The target was the mycothiol-dependent maleylpyruvate isomerase metal-binding domain-containing protein from Corynebacterium.

Its sequence: MSFASSEREKLGALLLELGPDAPTLLDGWRTRDLAAHLYVREQRLPWIAGAFVQALAKGLDREMEAAKRRPYEEVVADWLSGANPVVSALFGPANEGEHFIHHEDVRRAQENPEPRELSAATQAKLLKLAKRYGKMTLRKAPVPVILTPEHLPPVTLGERAGVADKGNRVVRVFGAPAELLLWVTGRTSAAQVRVDGADLLAGYDITLG

The starting minibinder: DDDDEEIAKEAKEDFKEMSNYSIDDLIFFISFLLSQPPGGGSSSSSKTAKKHKILLQVYIAALAIKLA

Modelled complex:
């Protein structure tokens, strides 16, 4: 079973356990909104290349409203049935990140959130994902950002900024790879990390990159 | 308006950078941007929502050119 499939099953089970009105870390989104989002992106909207982003965005909104009018349990079950094989092959790497991150978006929005216990192999995979997301989210960071897991080599991001200024200042973020992944994808309040040099990122919107 | 001019300048620079990204990376990043609520989910800033839409447009444009 792939990591993406494992996280899909766990997230689906959690969505069904909590029902449609539980909070998520995504402001303004309840589990109903997240479930509709997951379903629409994986089952209803085939990949469309081109310059018509406005039409795609309107189509997404329309499909999300239609999905939210359906019985919640049916939407979750349809999502659990799996994406089209062509879509799954094309978006496979993205699904690993998306399923894990949204699983944590739901888990960490509940009362008494705790990090999951994750194998070393899973943490290594999550660090690779954190590096890949961070290439986008930290590309315009004003200083380099170094992700520092305990038992894996550090990952340097934000290299576009360079260190031409005095002192070669960097931001260092310490935590388990799962927490580093949440941090680089904008879940900075929920991520259990220590940030040395946080002032250097003041005003930087990590979600827009 | 000054905000619109700044956003357009940034988008032009972004497009030049993203034209060098691999197809796999462009798909990965588009998927991430599509997984975020567009401004209406968390942000009251119209500038933030506008930047999100334009960034998505730039990524999709870069991908379309590579596929042509």
């Amino acid at each position: 079973m792939s990591f993406a499939s494992s996280e899909r099953e766990k997230l689906g089970a959690l969505l069904l356990e909590l029902g449609p009105d539980a909070p998520t870390l995504l402001d303004g989104w309840r589990t109903r909104d997240l479930a509709a989002h997951l379903y629409v992106r994986e089952q209803r909207l085939p990949w469309i290349a081109g310059a018509f982003v406005q039409a795609l965005a309107k189509g997404l909104d329309r499909e999300m409203e239609a999905a939210k009018r359906r019985p919640y349990e049916e939407v979750v079950a349809d999502w659990l049935s799996g994406a089209n094989p062509v879509v799954s092959a094309l978006f496979g790497p993205a699904n690993e990140g998306e399923h894990f991150i949204h699983h944590e978006d739901v888990r960490r929005a509940q009362e008494n959130p705790e990090p999951r216990e994750l194998s070393a192999a899973t943490q290594a995979k999550l660090l690779k994902l954190a590096k890949r997301y961070g290439k986008m989210t930290l590309r315009k960071a004003p200083v380099p950002v170094i992700l520092t897991p305990e038992h894996l080599p550090p990952v340097t991001l934000g290299e576009r900024a360079g260190v031409a200024d005095k002192g070669n200042r960097v931001v260092r973020v310490f935590g388990a790879p799962a927490e580093l992944l949440l941090w680089v994808t904008g879940r900075t309040s929920a991520a259990q990390v220590r940030v040395d040099g946080a002032d250097l990122l003041a005003g930087y919107d990590i979600t827009l990159g | 308006d000054d905000d619109d001019e700044e956003i357009a300048k940034e988008a032009k620079e972004d497009f030049k950078e993203m034209s060098n990204y691999s197809i796999d990376d462009l798909i990965f990043f588009i998927s991430f941007l599509l997984s975020q609520p567009p401004g209406g989910g968390s942000s009251s800033s119209s500038k933030t929502a506008k930047k999100h839409k334009i960034l998505l447009q730039v990524y999709i444009a870069a991908l379309a050119i590579k596929l042509a």

Nobody measured binding here; every structure and every outcome came from a computer prediction.

The first mutant was D14E/S42N. In the binder's first helix, D14 formed salt bridges with the target's R139 and K140, while S42, in a loop, had no lasting partner. What happened to predicted binding was that it went down. E14 kept both bridges and N42 found nothing to hold, but the binder's E17 lost its bridge to target R139. Perhaps the longer acid fitted this basic patch less comfortably. The starting design remained the parent sequence.

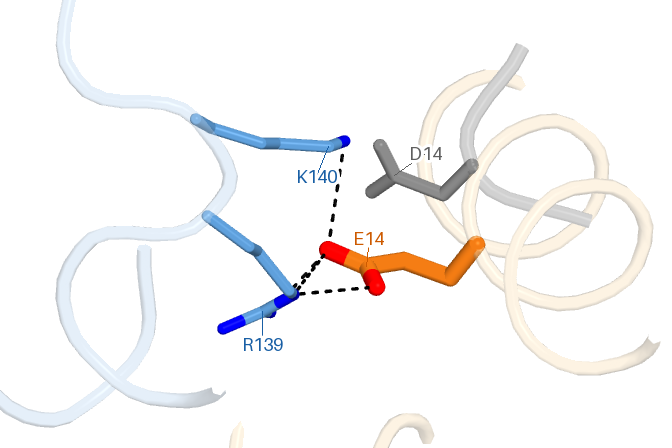
D14E beside target R139 and K140, with the old side chain gray, the new one orange and the target's residues blue. Each close-up shows one of several predicted models, with close polar atoms joined by dashes; some don't hold up in repeat predictions, and the text doesn't count them.

Next came S42V/H52R, replacing that same free serine and a third-helix histidine that rested on target L208. The prediction for this pair: about the same binding. V42 settled against target L26, G186 and R187, R52 hydrogen-bonded to target T207, and binder T48 bonded to target D205. The added contacts brought no clear benefit, and neither replacement was kept.

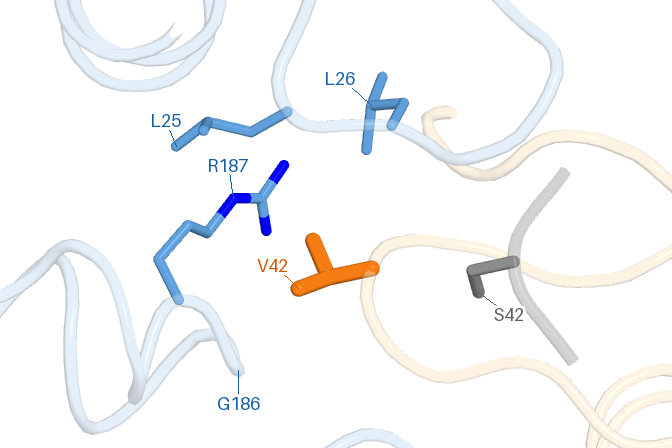
S42V near target L25, L26, G186 and R187, with the old binder laid onto the new pose.

F29N/L34E took two hydrophobic residues out of the second helix. F29 had lain against target K135 and M136, and L34 had only grazed target H37. Once these replacements were in the sequence, predicted affinity was higher. N29 still touched M136, E34 formed a salt bridge with target R44, and binder S31 gained a hydrogen bond to target R41, although binder D25 lost its bridge to K135. Trading an underused leucine for a charge pair plausibly helped, but either replacement could have been responsible. This became the parent sequence.

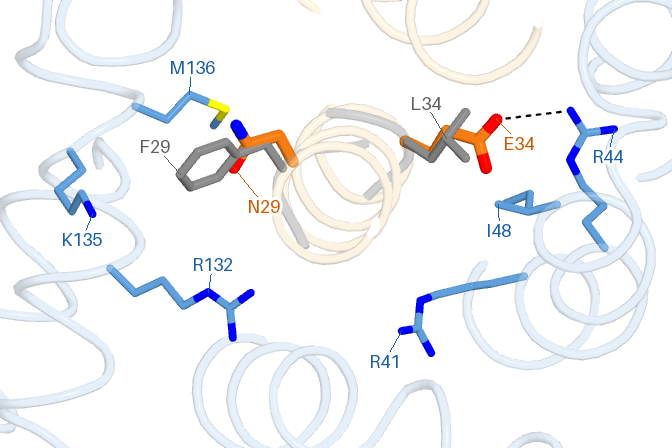
F29N/L34E with target R41, R44, K135 and M136.

F28N/F32Y changed two more residues on that helix. F28 sat among target P93, A94, R132 and Y133, and F32 among target Y133, M136, T137 and T185. What predicted binding did here was fall sharply. The binder could no longer be placed reliably, so there were no new contacts to trust. The two rings probably formed a hydrophobic anchor, which a small polar asparagine would struggle to maintain.

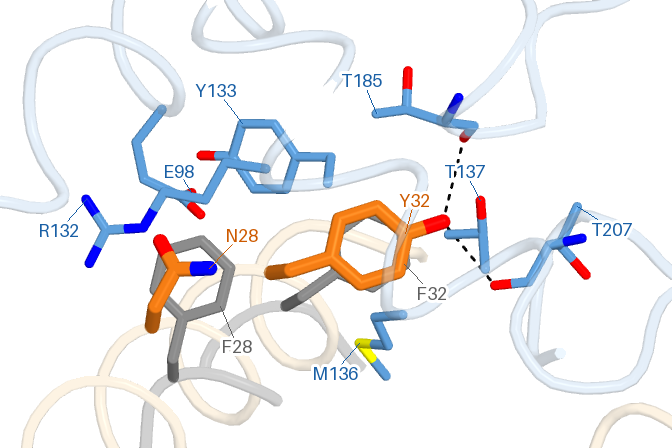
F28N/F32Y among target R132, Y133, M136, T137 and T185.

In S31N/A64K, the second-helix serine had been hydrogen-bonded to target R41, and the third-helix alanine had no regular contact. The result: a better predicted binder. N31 rested on target A94, while K64 reached target A51 and F52 and hydrogen-bonded to the A51 backbone. Binder E34 also picked up a salt bridge to R41. The longer side chains may have widened the interface, though their shares could not be separated. Both joined the parent sequence.

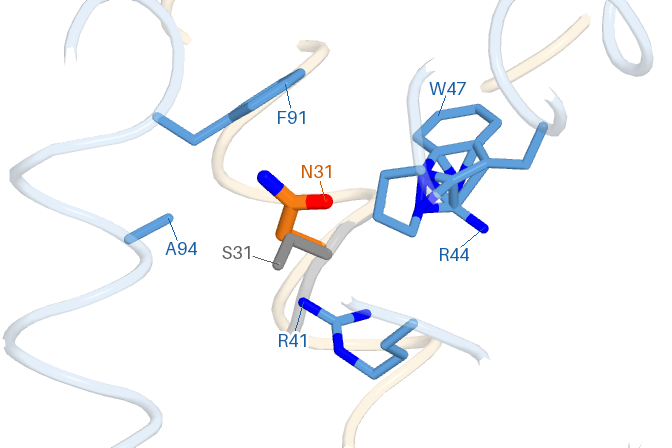
S31N with target R41, R44, W47, F91 and A94.

M18R/N29A replaced a first-helix methionine that just brushed target R139 and the asparagine lying on target M136. With these in place, predicted affinity was lower. R18 brought a positive charge close to target R139 and K140, A29 hardly reached M136, and binder L33 lost its hold on that methionine. Charge repulsion and thinner packing were both plausible causes.

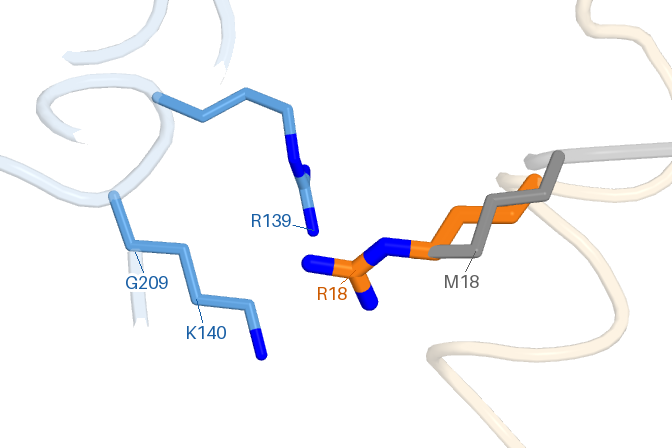
M18R near target R139, K140 and G209.

M18P/Q36Y changed the same lightly engaged methionine, along with a loop glutamine that hydrogen-bonded to target R187. What happened to modelled binding was that it dropped a long way. Y36 lay against target L26, R187 and T207, but P18 made no lasting contact, and binder E17 lost its bridges to target R139 and R160. Proline lacks the backbone hydrogen that a helix uses for bonding, so it may have distorted the first helix; the bulky tyrosine may also have contributed.

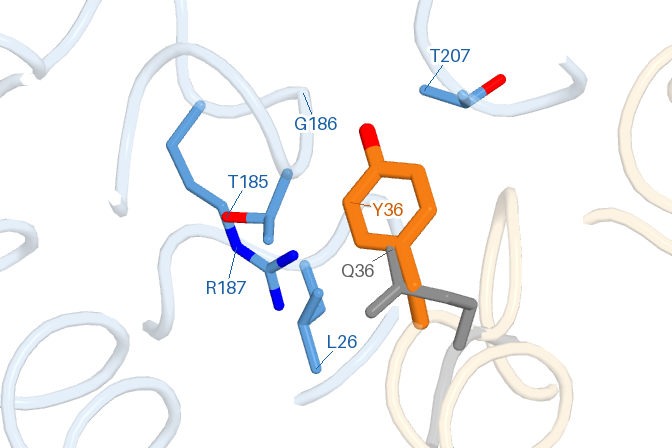
Q36Y with target L26, R187 and T207.

N31S/F32N restored the serine where N31 touched target A94, and replaced the ring seated against target Y133, M136, T137 and T185. The prediction: a far worse binder. No dependable arrangement of the complex emerged. Since serine had served at position 31 in earlier parent sequences, the likelier cause was the loss of F32, whose broad nonpolar surface asparagine could not supply.

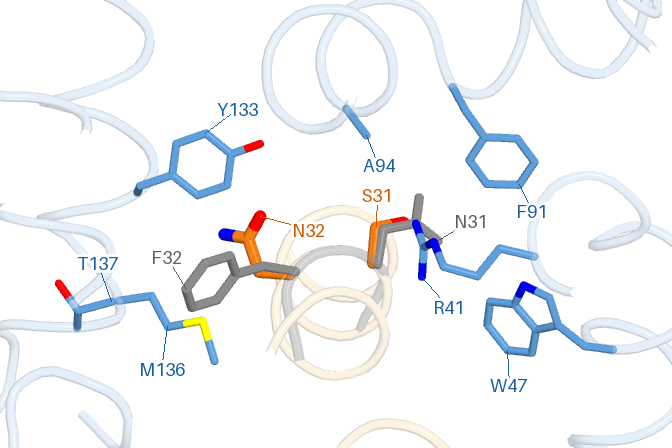
N31S/F32N laid onto the earlier design's pose, near target R41, A94, Y133, M136 and T137.

Then came M18F/Q36L, again replacing the methionine at the edge of target R139 and the glutamine bonded to target R187. Once this pair was in, computed affinity was higher. F18 leaned on R139 and L36 on target T207. Binder F32 now reached T207 too, and binder G41 made a backbone-to-backbone hydrogen bond with target D27. An aromatic ring can lie along an arginine without repelling it, and leucine may have helped the loop settle, but neither was tested alone. This mutant became the parent sequence.

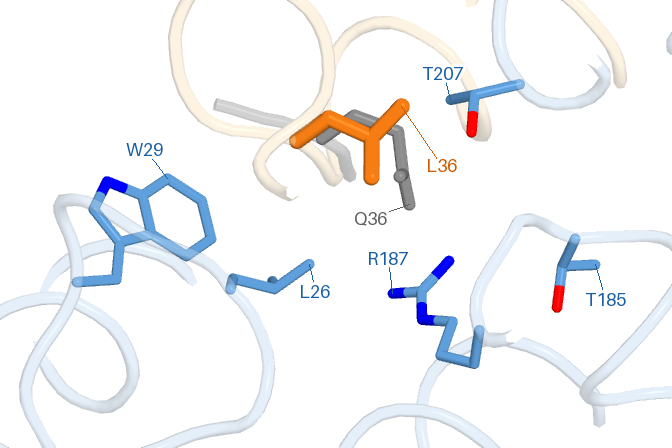
Q36L with target L26, W29, T185, R187 and T207.

S35Q/L36S sat where the second helix met the loop. S35 had skimmed target L26, W29, H37, E98 and H102, and L36 had rested on target T207. What predicted binding did was decline. Q35 made hydrogen bonds involving backbone with H37 and H102 and pressed against E98, but S36 scarcely met L26. Binder F28 lost target P93, and binder F32 lost T207. The new polar contacts apparently did not repay the lost packing.

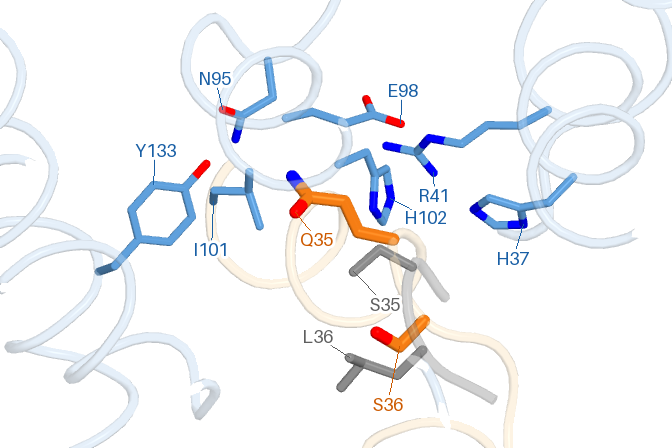
S35Q/L36S with target H37, E98 and H102.

D25E/Y59R lengthened a second-helix acid that bridged to target R132 and replaced a third-helix tyrosine lying on target M136. The outcome: a much weaker predicted binder. The binder shifted on the target, and E25 was left almost out of reach of R132. R59 hydrogen-bonded to the backbone of target L208 but sat near the target's positive R139 and K140, while binder F28 and F32 both shed contacts. Repulsion, the missing bridge or both may have unseated the anchor.

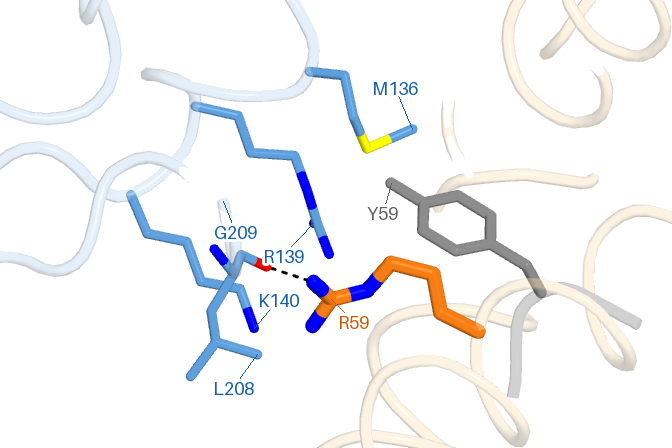
Y59R near target M136, R139, K140 and L208.

In F28M/N31E, the old phenylalanine touched target P93, A94, R132 and Y133, and the old asparagine touched A94 and by now hydrogen-bonded to target R41. After these replacements, expected affinity was lower. M28 held only R132 and Y133. E31 hydrogen-bonded to target H37 and H102 but lay close to the target's negative E98, and binder P37 and G41 lost their loop contacts. Reduced coverage at position 28 and two acids side by side could each have cost something.

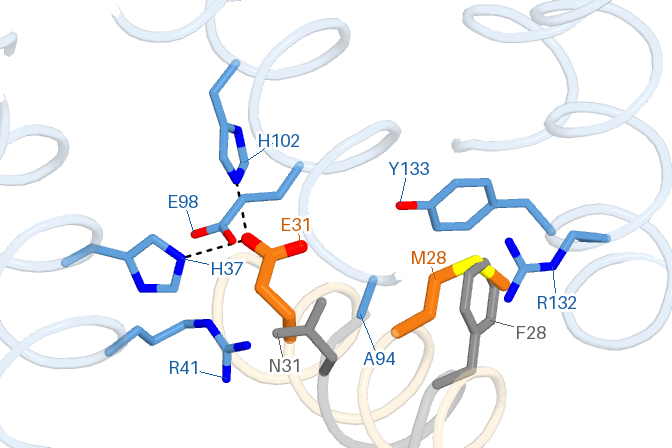
F28M/N31E with target H37, E98, H102, R132 and Y133.

F28L/F32Y returned to the two rings, which flanked target Y133, with F32 also covering target M136, T137, T185 and T207. What happened to computed binding was that it weakened. L28 kept target A94, R132 and Y133 but missed P93. Y32 retained its neighbors and added hydrogen bonds to the backbones of T185 and T207. Leucine may have filled its site too poorly, or burying the tyrosine hydroxyl may have cost more than it returned. Still, the loss was milder than with F28N/F32Y in an earlier parent sequence, suggesting that position 28 needed hydrophobic bulk.

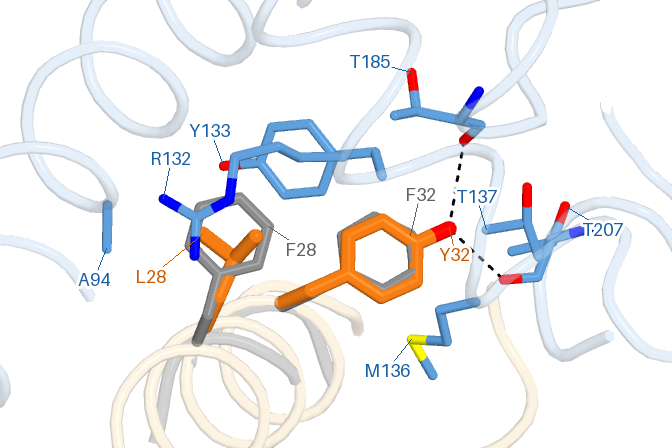
F28L/F32Y with target A94, R132, Y133, T185 and T207.

F18T/S43H replaced the first-helix ring on target R139 and a loop serine that grazed target D27. The prediction: essentially no change in binding. Neither new residue held a contact, binder E17 lost its bridges to target R139 and R160, and binder L36 left target T207. The contacts did not explain this tolerance, which cautioned against calling any of them indispensable. The parent sequence stayed as it was.

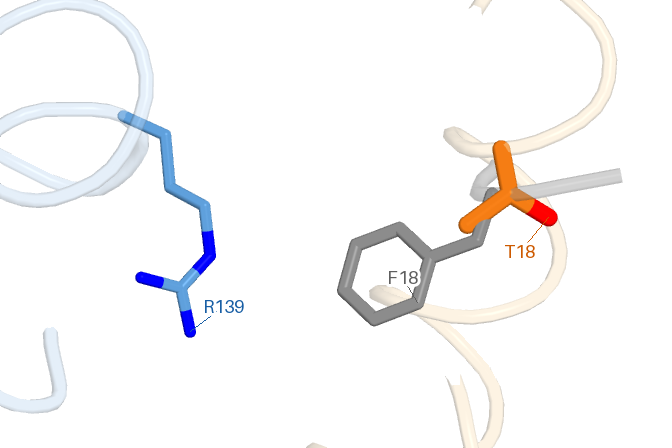
F18T beside target R139.

E17L/L36M removed the first-helix acid that bridged to target R139 and R160 and exchanged the loop leucine on target T207. Once both were in, modelled affinity was lower. L17 made only glancing contact with the arginines, M36 kept T207, and binder F28 slipped off target P93. Since the previous mutant had lost the same bridges without clear harm, the trouble may have been a greasy residue beside charged ones, or the more flexible methionine.

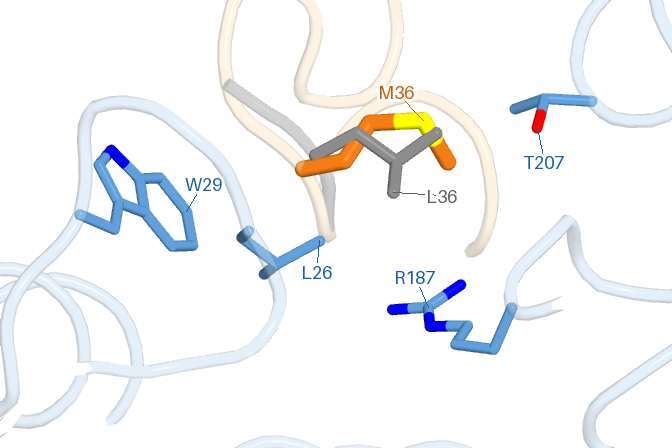
L36M with target L26, W29, R187 and T207.

N29M/I30N changed neighbors in the second helix, which touched target M136 and F52 respectively. What predicted binding did was drop steeply. The binder's position became too uncertain for contacts to be read. Putting a polar amide where isoleucine had met an aromatic ring was a reasonable suspect, though methionine at position 29 could not be cleared.

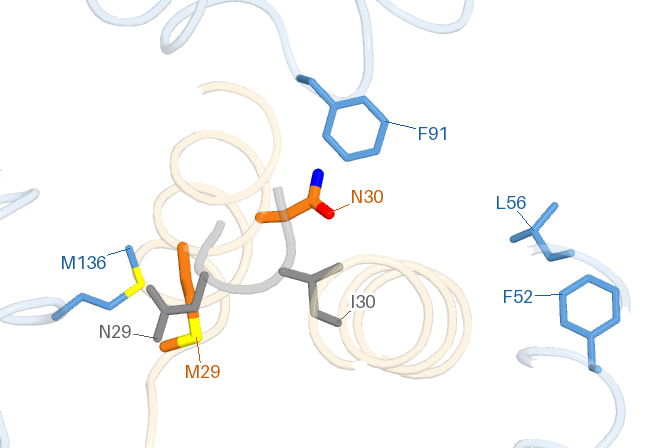
N29M/I30N with target F52, L56, F91 and M136.

N29Y/L36F put aromatic rings in place of the asparagine on target M136 and the leucine on target T207. The result: a worse predicted binder. Y29 still met M136, while F36 lay against target L26 and R187. Binder F28 lost target P93, binder F32 lost T207, and the backbone bond between binder G41 and target D27 disappeared. Despite fresh contacts with target W47 and R41, the extra bulk may have nudged the helix and loop out of their better fit.

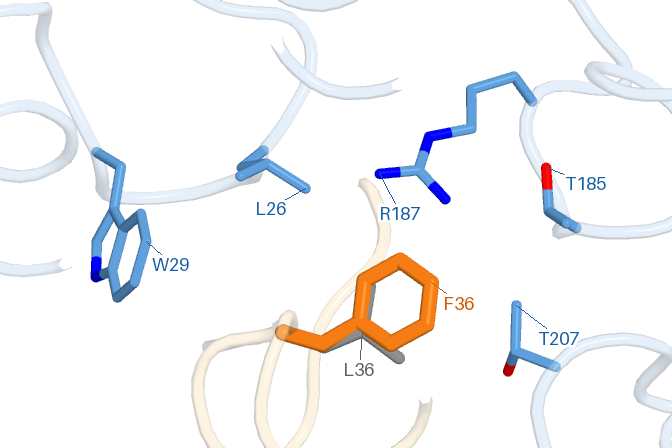
L36F with target L26, W29, T185, R187 and T207.

E17R/K64V reversed the charge facing target R139 and R160 and shortened the third-helix lysine, which by then rested on target V53. With these in the sequence, predicted affinity was far lower. The complex had no convincing geometry. An arginine facing two arginines would be expected to repel them, although losing the lysine's reach may also have mattered.

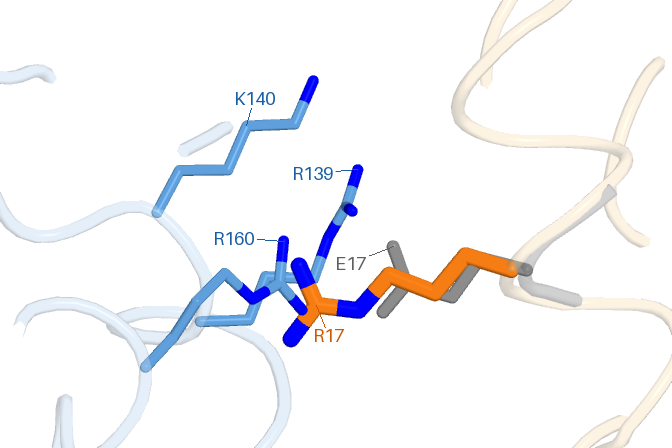
E17R laid onto the earlier design's pose, near target R139, K140 and R160.

The best design overall therefore carried M18F/F29N/S31N/L34E/Q36L/A64K. It was predicted to bind far better than the starting design, and its interface was modelled with confidence.

Its sequence: DDDDEEIAKEAKEDFKEFSNYSIDDLIFNINFLESLPPGGGSSSSSKTAKKHKILLQVYIAALKIKLA

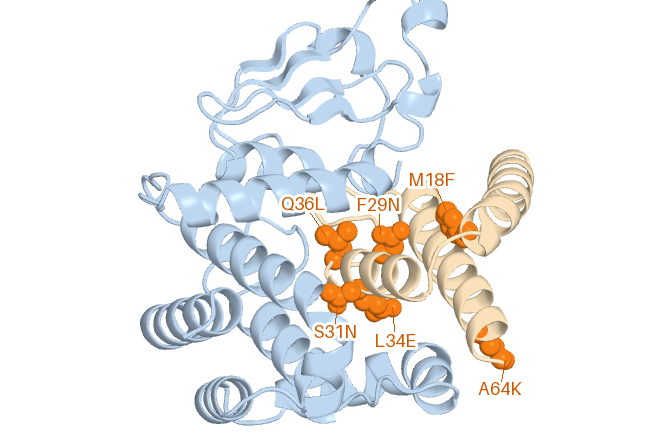
The whole final complex, with the target pale blue, the binder pale orange and the side chains that differ from the start as orange spheres.

So what did this target want from a binder? Above all, the predictions favored phenylalanines at binder positions 28 and 32, covering the target surface around A94, Y133 and M136. Beside them, the favored second helix had hydrophobic I27 and I30 against target F91 and F52, an aspartate at 25 facing target R132, modest polar asparagines at 29 and 31, and glutamate at 34, although that residue's salt bridges did not persist. In the loop, leucine at 36 fared best. In the third helix, the favored design had tyrosine at 59 on target M136 and a long lysine at 64 near target V53. Toward the target's basic R139, K140 and R160, the predictions favored the binder's acidic D14 and E17, with either phenylalanine or threonine tolerated at 18.

Because replacements always came in pairs, these single-position preferences remained inferences. The predictions went against mutants that put arginine at binder positions 17, 18 or 59, proline in the first helix, or an acid at 31 beside target E98, and strongly against those with a small polar residue at 28, 30 or 32. They generally favored preserving the central hydrophobic packing over adding hydrogen bonds around it.